Reading an antibody interface with a Fibrobacter DUF4258 protein

The starting design is an antibody Fv whose heavy chain (HC) and light chain (LC) sit across the strands and neighbouring loops of a DUF4258 domain-containing protein from Fibrobacter. None of these binders has been made or assayed; structures and outcomes alike are predictions.

Target: MNIKISEHAKQRMDERGVSEEQVRNFFDSNEPISYWKISDFDNSVILVDTVFDGCKFRLVYNALTDTLITLFPRR

Starting design: VH: QITLKESGPTLVKPTQTLTLTCTVSGFDLSKDAIHWIRQPPGKALEWLGVILRDGVLKYNAAFMSRLTITKDNSKNQVVLTMNNMDPVDTATYYCARFSVYVQAIDYWGQGTLVTVSS VL: DIQMTQSPSSLSASVGDRVTITCKASQDIRDFLAWYQQKPGKAPKLLIYDTYNRHTGVPDRFSGSGYGTDFTFTISSLQPEDIATYFCQQYGQRPRTFGQGTKLEIK

A model of the two together, with the target as the first chain:
Amino acid sequence: MNIKISEHAKQRMDERGVSEEQVRNFFDSNEPISYWKISDFDNSVILVDTVFDGCKFRLVYNALTDTLITLFPRR
Amino acid sequence: QITLKESGPTLVKPTQTLTLTCTVSGFDLSKDAIHWIRQPPGKALEWLGVILRDGVLKYNAAFMSRLTITKDNSKNQVVLTMNNMDPVDTATYYCARFSVYVQAIDYWGQGTLVTVSS
Amino acid sequence: DIQMTQSPSSLSASVGDRVTITCKASQDIRDFLAWYQQKPGKAPKLLIYDTYNRHTGVPDRFSGSGYGTDFTFTISSLQPEDIATYFCQQYGQRPRTFGQGTKLEIK
Repeated sequence: MNIKISEHAKQRMDERGVSEEQVRNFFDSNEPISYWKISDFDNSVILVDTVFDGCKFRLVYNALTDTLITLFPRR
Repeated sequence: QITLKESGPTLVKPTQTLTLTCTVSGFDLSKDAIHWIRQPPGKALEWLGVILRDGVLKYNAAFMSRLTITKDNSKNQVVLTMNNMDPVDTATYYCARFSVYVQAIDYWGQGTLVTVSS
Repeated sequence: DIQMTQSPSSLSASVGDRVTITCKASQDIRDFLAWYQQKPGKAPKLLIYDTYNRHTGVPDRFSGSGYGTDFTFTISSLQPEDIATYFCQQYGQRPRTFGQGTKLEIK
């Protein structure tokens, strides 16, 4: 899967110690997504909850353009 | 600098139609979602509706029969129209931007007070 | 609609005090909750999003906690510039709903 990673997402990933490989592996995974919902931004943007290295994250993903827009931590 | 500013009448008579204009700057309106929220005096804020980035409209069911939201990207404007105004609709009306990056409303206009009285 | 019950409705505290404000949701909203500050005559300002995350430029004395239905907003050491009304907003489901607010004053 050729996921695009925005510059904003790259900056957030660097700040949080998340690698591009981790992100690509998540989107290439067949594992069930535990939680997602449609954003209040537009219908093509979904929020996806996941874990990288034991830390919880919320990914903001545009499913129409295959682009990770950003991510932020959860607790 | 991101700004939103509400403009329109400050006094409206019962049964009249309210039209408020939100003028934005500092961001691309064609790429962002705009919410309308109001606050009656001494009461909690009420969400009225949103025009999403993709042009999809969502309304609070309590207002959807009276409410229209449109936008004109070339004028950097979003327009709220609310029919059949009543004194209970007296409130400060806000437009606000939804940030895709934090998934929350991050910038609000300063609001405009609309009084509905005979 | 999800009702947000915020308490207290008003609060007086001294500079340096720890201030705590709560919001309860009538239904589970997971962590989809924001906190706003509104000073008189000014636009609301986003402080906390997704229950825990400080918005850019927000001092670290502001924090949030909770999950599900019970949420807390804390100012660890109150400053004079923190005089404002604070309110929560849920976005776990539509329509988005707000707490009525807490007016914070310095004694």

Numbering runs sequentially along each chain, and residues without an HC or LC label belong to the target. The HC loops gather around the target loop bearing D40, F41 and D42, while CDR-H3 also reaches L47, V60, I69 and F72 on the strands. The LC covers Y35, K37 and R58, and its CDR-L3 forms salt bridges with D40. Each candidate is compared with the parent, the best design so far.

Problem: Does HC Y101Q leave affinity intact?

Solution: No, predicted affinity drops sharply, and the parent stays. The CDR-H3 tyrosine rests against H8, I69 and T70. Glutamine yields no reliable model of the complex, so its contacts are unknown, but this patch plausibly needs the broad face of a ring.

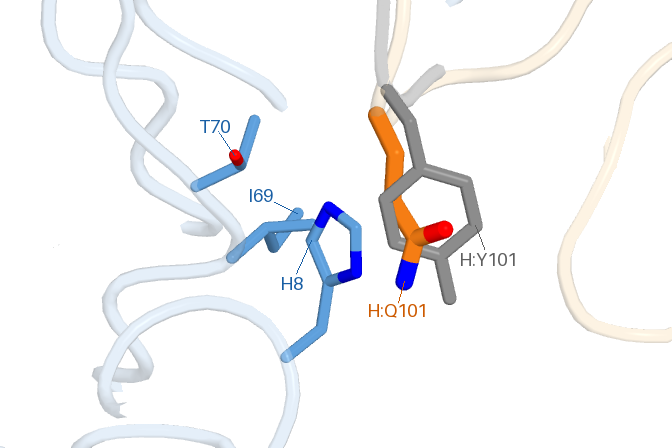
HC Y101Q, with the old side chain in gray, the new one in orange, and target H8, I69 and T70 in blue. Here and below, any dashes link polar atoms that lie close in one sampled model; the text follows the consensus of the predictions, so the two can differ.

Problem: Can you tell me whether HC D32L affects binding?

Solution: It doesn't appear to in the prediction, and the mutation is set aside. The CDR-H1 aspartate only grazes F41, whereas leucine settles against it. An added hydrophobic contact need not bring a gain.

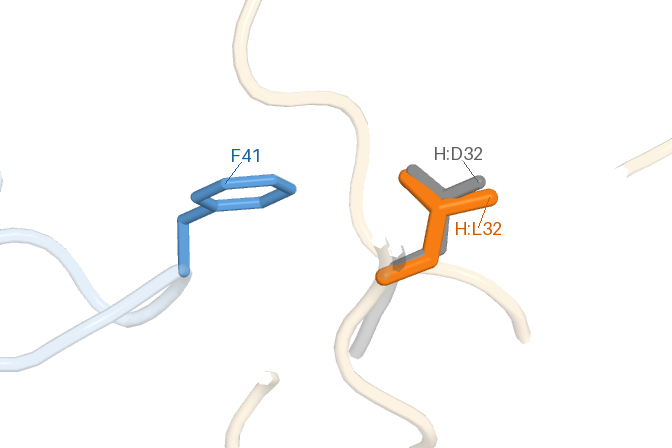
HC D32L beside target F41.

Problem: Does binding survive HC L52K intact?

Solution: Yes, and it is predicted to improve. The CDR-H2 leucine lies along D40, F41 and D42. Lysine keeps that packing and adds hydrogen bonds to N43 and the S39 backbone, while HC V56 comes into contact with N43. A long chain ending in a charged donor seems to suit this polar, acidic loop. This candidate becomes the parent.

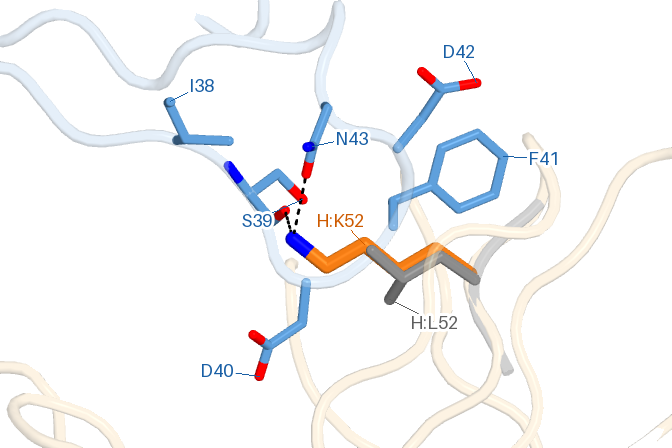
HC L52K along target residues I38 to N43.

Problem: I only have budget for variants that improve binding. Does HC D32A qualify?

Solution: It qualifies; computed binding goes up. Alanine skims F41 just as aspartate does, but HC K52 gains a salt bridge with D40. Removing a negative charge near an acidic loop may help, yet leucine removes it too without benefit, so small size may also matter. The parent now carries HC D32A+L52K.

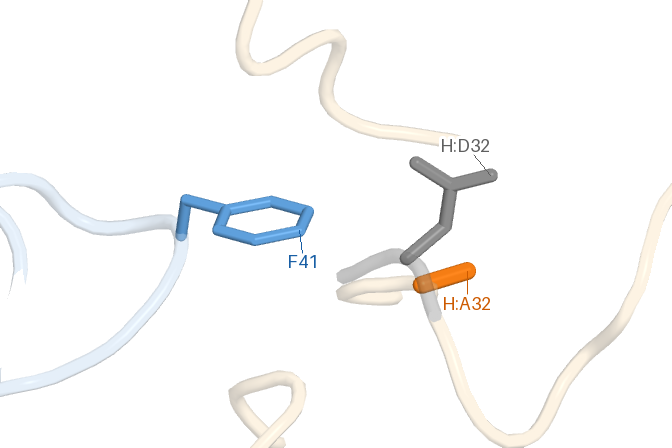
HC D32A beside target F41.

Problem: How would you describe the impact of HC F98L on binding?

Solution: Negligible, by prediction, so the parent stands. In CDR-H3, leucine meets D40 and F41 as phenylalanine does, suggesting that the ring is dispensable. The salt bridges from HC K52 to D40 and from LC D31 to R74 disappear without evident cost.

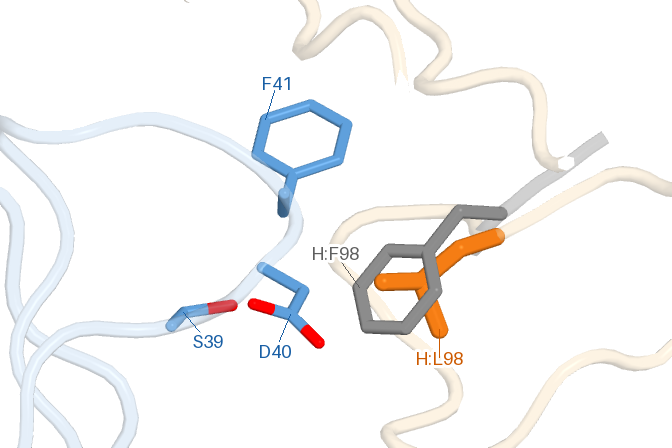
HC F98L with target S39, D40 and F41.

Problem: Does HC R53W leave affinity intact?

Solution: No, modelled affinity falls steeply, and the parent keeps arginine. Either residue at this CDR-H2 position lies against F41 and D42 and makes a backbone hydrogen bond with F41, but tryptophan cannot form the salt bridge with D42. HC D54 and HC V56 also lose contacts with N43, and HC K52 loses its bridge. Lost charge and a disturbed loop probably both contribute.

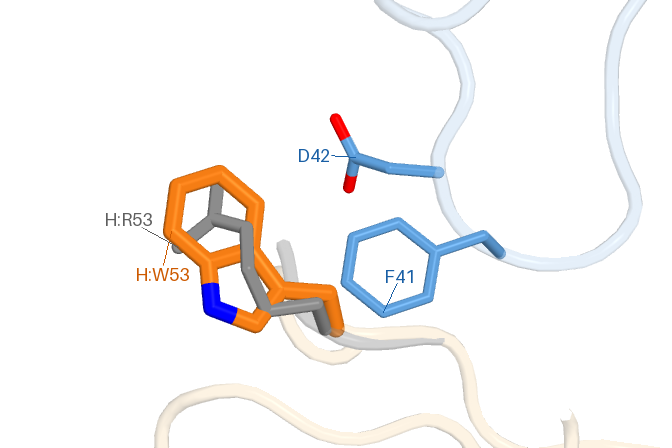
HC R53W with target F41 and D42.

Problem: Can you tell me whether HC V100T affects binding?

Solution: It seems to: predicted binding weakens, so valine stays. This CDR-H3 valine touches F41 and I69, while threonine keeps only F41, and the HC K52 bridge is again absent. The side chains are similar in shape, so the likely problem is a hydroxyl in a hydrophobic site.

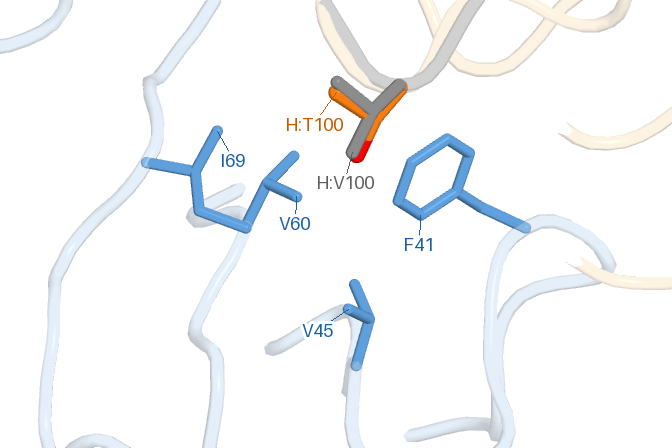
HC V100T among target F41, V45, V60 and I69.

Problem: Does binding survive HC V56H intact?

Solution: Yes, it is expected to hold about level, and the parent is unchanged. Histidine preserves the contact this CDR-H2 valine makes with N43 and adds a hydrogen bond to it, while HC K52 loses its bridge to D40. These changes may cancel, or each may simply matter little.

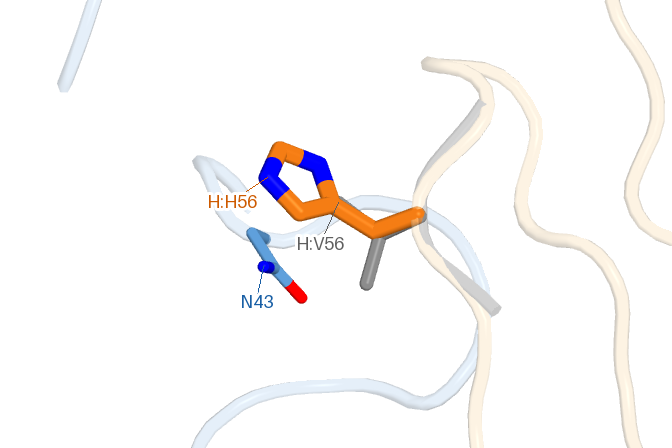
HC V56H next to target N43.

Problem: If I can pay only for improved binding, does LC D50Q qualify?

Solution: It doesn't; predicted binding goes far down, and the mutation is dropped. The CDR-L2 aspartate forms a salt bridge with R58 and leans on F72. The glutamine candidate cannot be placed on the target with confidence, so the cause is uncertain, though losing the charge that pairs with R58 is a natural suspect.

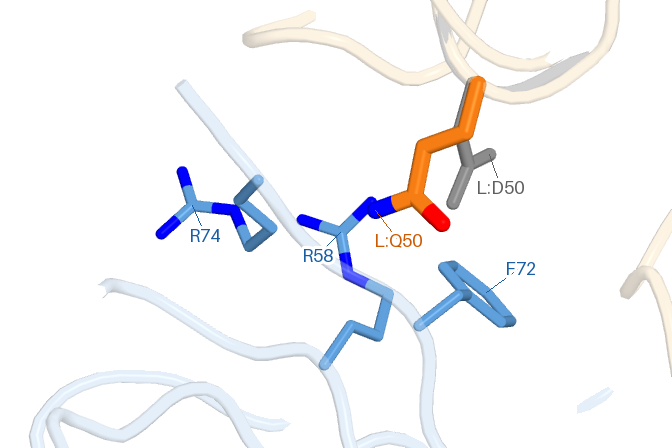
LC D50Q laid onto the parent's pose, with target R58, F72 and R74.

Problem: How would you describe the impact of HC V100F on binding?

Solution: Strongly negative, according to the prediction, so valine remains. Phenylalanine still reaches F41 and I69, but HC Y101 comes off T70, LC D50 comes off F72, and the HC K52 bridge goes. The ring is probably too bulky and displaces other parts of the interface.

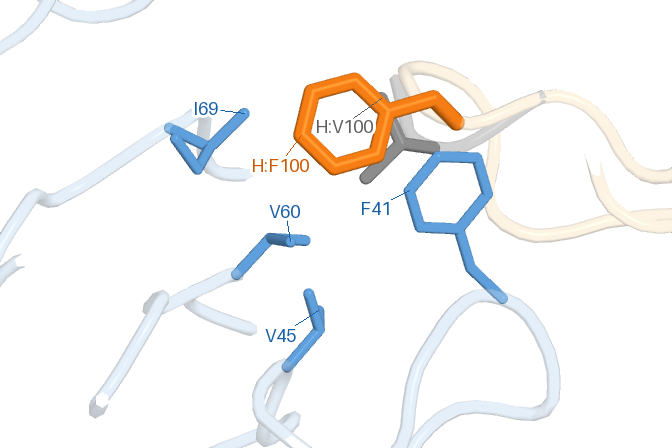
HC V100F among target F41, V45, V60 and I69.

Problem: Does HC V100L leave affinity intact?

Solution: Yes, computed affinity is about the same, and the parent holds. Leucine retains F41 and I69 and extends to V45. Meanwhile, the HC K52 bridge is lost and LC R96 sits near the similarly charged K37. Taken with threonine and phenylalanine, this suggests a site suited to a modestly sized aliphatic side chain.

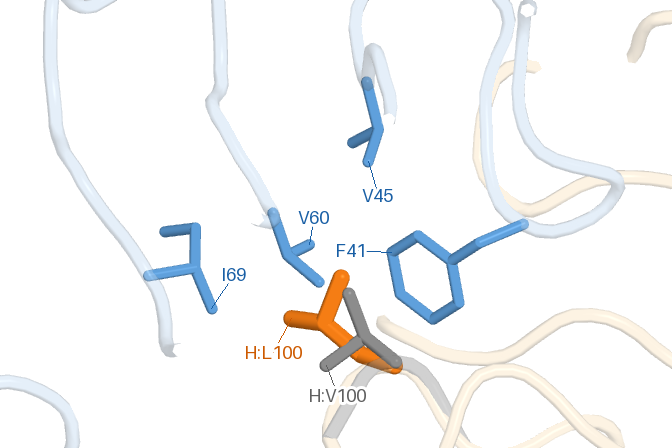
HC V100L among target F41, V45, V60 and I69.

Problem: Can you tell me whether LC N53K affects binding?

Solution: It seems to: modelled binding weakens, and asparagine is kept. In the parent, this CDR-L2 residue only brushes F72 and P73. Lysine presses against P73 but brings its positive charge near R16. LC Y52 gains a hydrogen bond to the P73 backbone, while LC Y49 loses F72 and HC K52 loses its bridge. Repulsion and lost packing plausibly outweigh the gains.

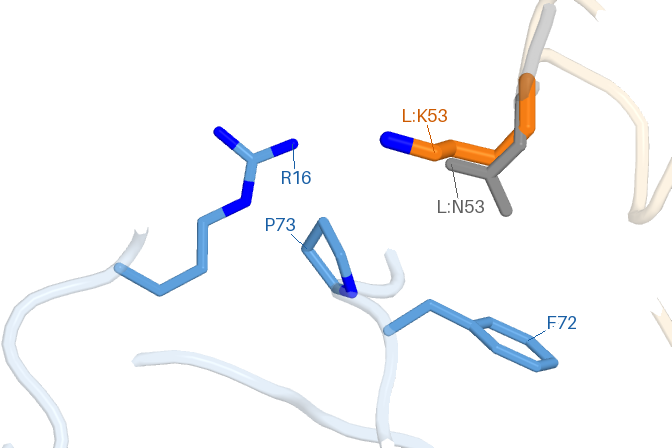
LC N53K with target R16, F72 and P73.

Problem: Does binding survive LC D31Q intact?

Solution: No, it is predicted to weaken greatly, so the parent stays. The parent's CDR-L1 aspartate forms salt bridges with R58 and R74, whereas glutamine merely rests against R74. As with LC D50, a neutral amide seems a poor substitute for an acid facing these arginines.

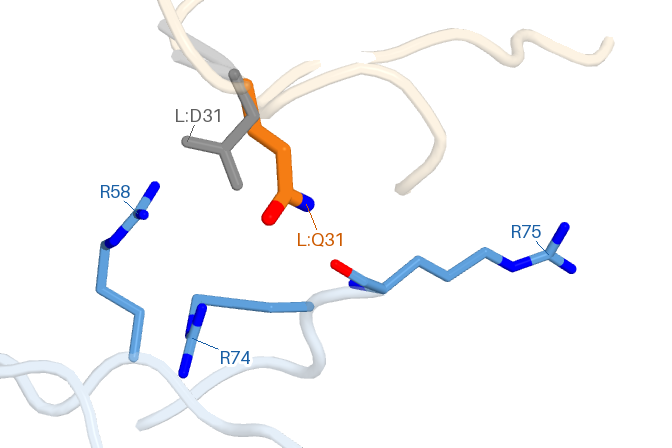
LC D31Q with target R58, R74 and R75.

Problem: My budget covers only variants that bind better. Does LC D31E qualify?

Solution: It doesn't; computed binding goes down, though less than with glutamine, and aspartate remains. Glutamate keeps the bridge to R58, loses the one to R74 and approaches the acidic D49. Charge appears to help, but the longer side chain probably puts it in a less useful place.

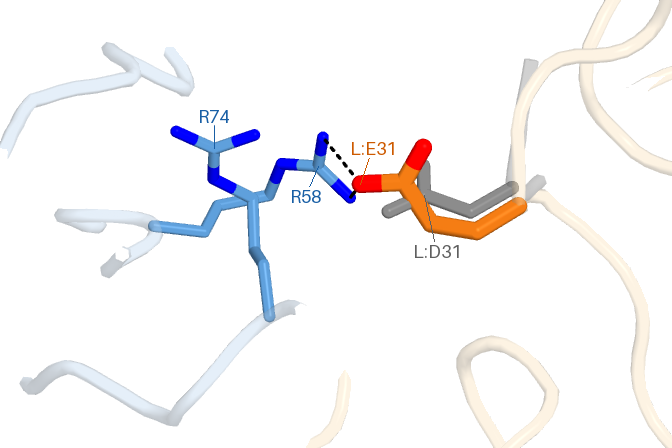
LC D31E with target R58 and R74.

Problem: How would you describe the impact of LC Y91Q on binding?

Solution: Positive, by prediction. This CDR-L3 position hydrogen-bonds to K37 through its backbone with either side chain. LC D50 gains packing against R58, but LC R96 nears K37 and the HC K52 bridge is lost, so the contacts do not clearly explain the gain. The parent becomes HC D32A+L52K with LC Y91Q.

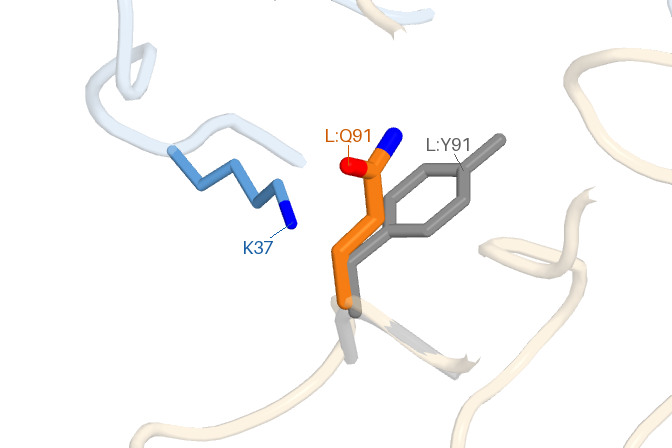
LC Y91Q beside target K37.

Problem: Does HC K31D leave affinity intact?

Solution: Yes, predicted affinity is essentially unchanged, and the mutation is not carried forward. Lysine and aspartate alike make only glancing contact with F41 from CDR-H1, which may be why reversing the charge matters so little. LC R30 no longer sits close to R58 and R74, with no evident benefit.

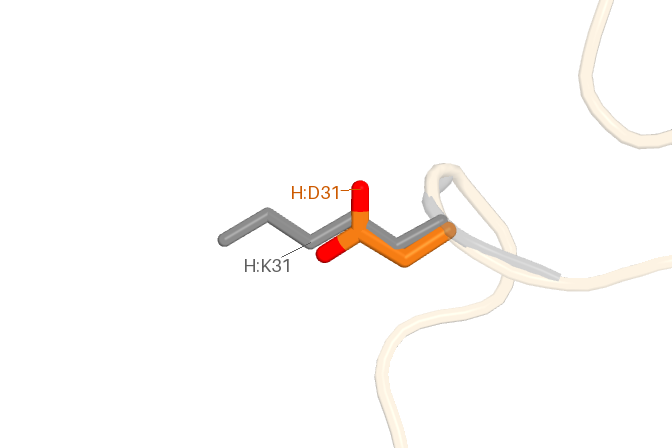
HC K31D, with no target residue near enough to be drawn.

Problem: Can you tell me whether LC R30V affects binding?

Solution: It seems to: binding is expected to weaken, so arginine stays. This CDR-L1 arginine lies against Y35 and forms a salt bridge with D49, despite being near the positive R58 and R74. Valine removes that repulsion but gives up Y35 and D49, and scarcely reaches the target arginines. The lost contacts appear to be worth more than the relief.

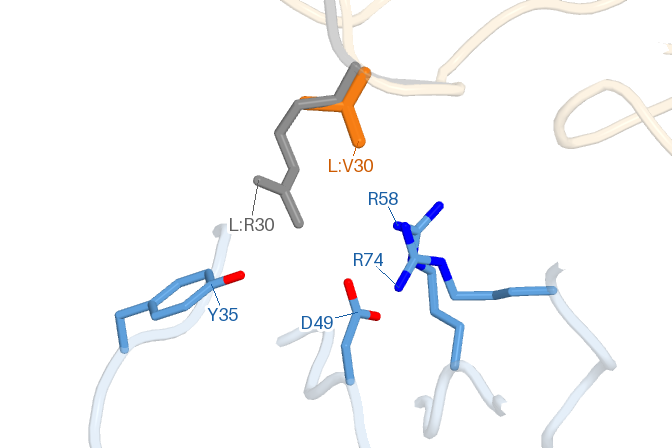
LC R30V with target Y35, D49, R58 and R74.

Problem: Does binding survive HC Y101R intact?

Solution: No, it weakens in the prediction, and tyrosine is retained. Arginine holds on to H8 but not I69 or T70, and LC N53 loses its hydrogen bond to the P73 backbone. The penalty is smaller than with glutamine, yet neither flexible polar side chain seems able to replace the ring.

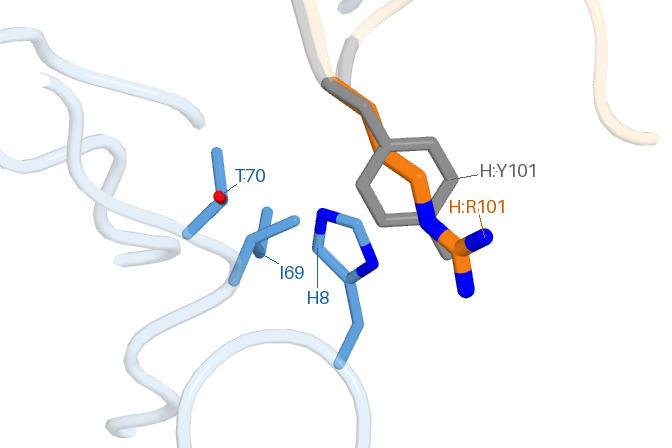
HC Y101R with target H8, I69 and T70.

The best design of the series carries HC D32A+L52K and LC Y91Q. It is predicted to bind far better than the start, with a confidently modelled interface.

Final design: VH: QITLKESGPTLVKPTQTLTLTCTVSGFDLSKAAIHWIRQPPGKALEWLGVIKRDGVLKYNAAFMSRLTITKDNSKNQVVLTMNNMDPVDTATYYCARFSVYVQAIDYWGQGTLVTVSS VL: DIQMTQSPSSLSASVGDRVTITCKASQDIRDFLAWYQQKPGKAPKLLIYDTYNRHTGVPDRFSGSGYGTDFTFTISSLQPEDIATYFCQQQGQRPRTFGQGTKLEIK

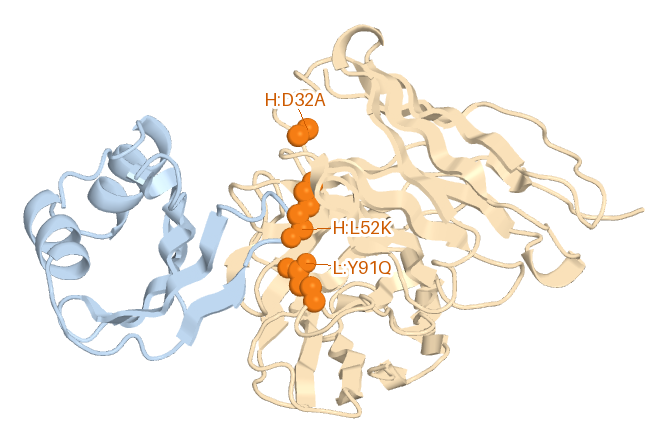
The whole final complex, with the target in pale blue, the binder in pale orange, and side chains that differ from the start as orange spheres.

Around the acidic loop from D40 to D42, the predictions favor long, positive side chains: lysine at HC 52 for its hydrogen bonds and arginine at HC 53 for its pairing with D42. LC R94 and LC R96 also pair with D40, though no candidate probes them. The bridge from HC K52 to D40 comes and goes regardless of outcome, making it a poor guide. Nearby, alanine is preferred at HC 32, while HC 31, HC 56 and HC 98 tolerate the substitutions tried.

Against F41 and I69, the predictions favor valine or leucine at HC 100, beside a tyrosine at HC 101 that spans H8, I69 and T70. Facing R58, they favor aspartates at LC 31 and LC 50, with arginine at LC 30 reaching Y35 and D49. Glutamine is preferred to tyrosine at LC 91, for unclear reasons. They argue against neutralizing the partners of D42, D49 or R58, lengthening the acid at LC 31, placing a polar or bulky aromatic residue at HC 100, trading the ring at HC 101 for a flexible polar chain, and bringing a positive charge toward R16 from LC 53.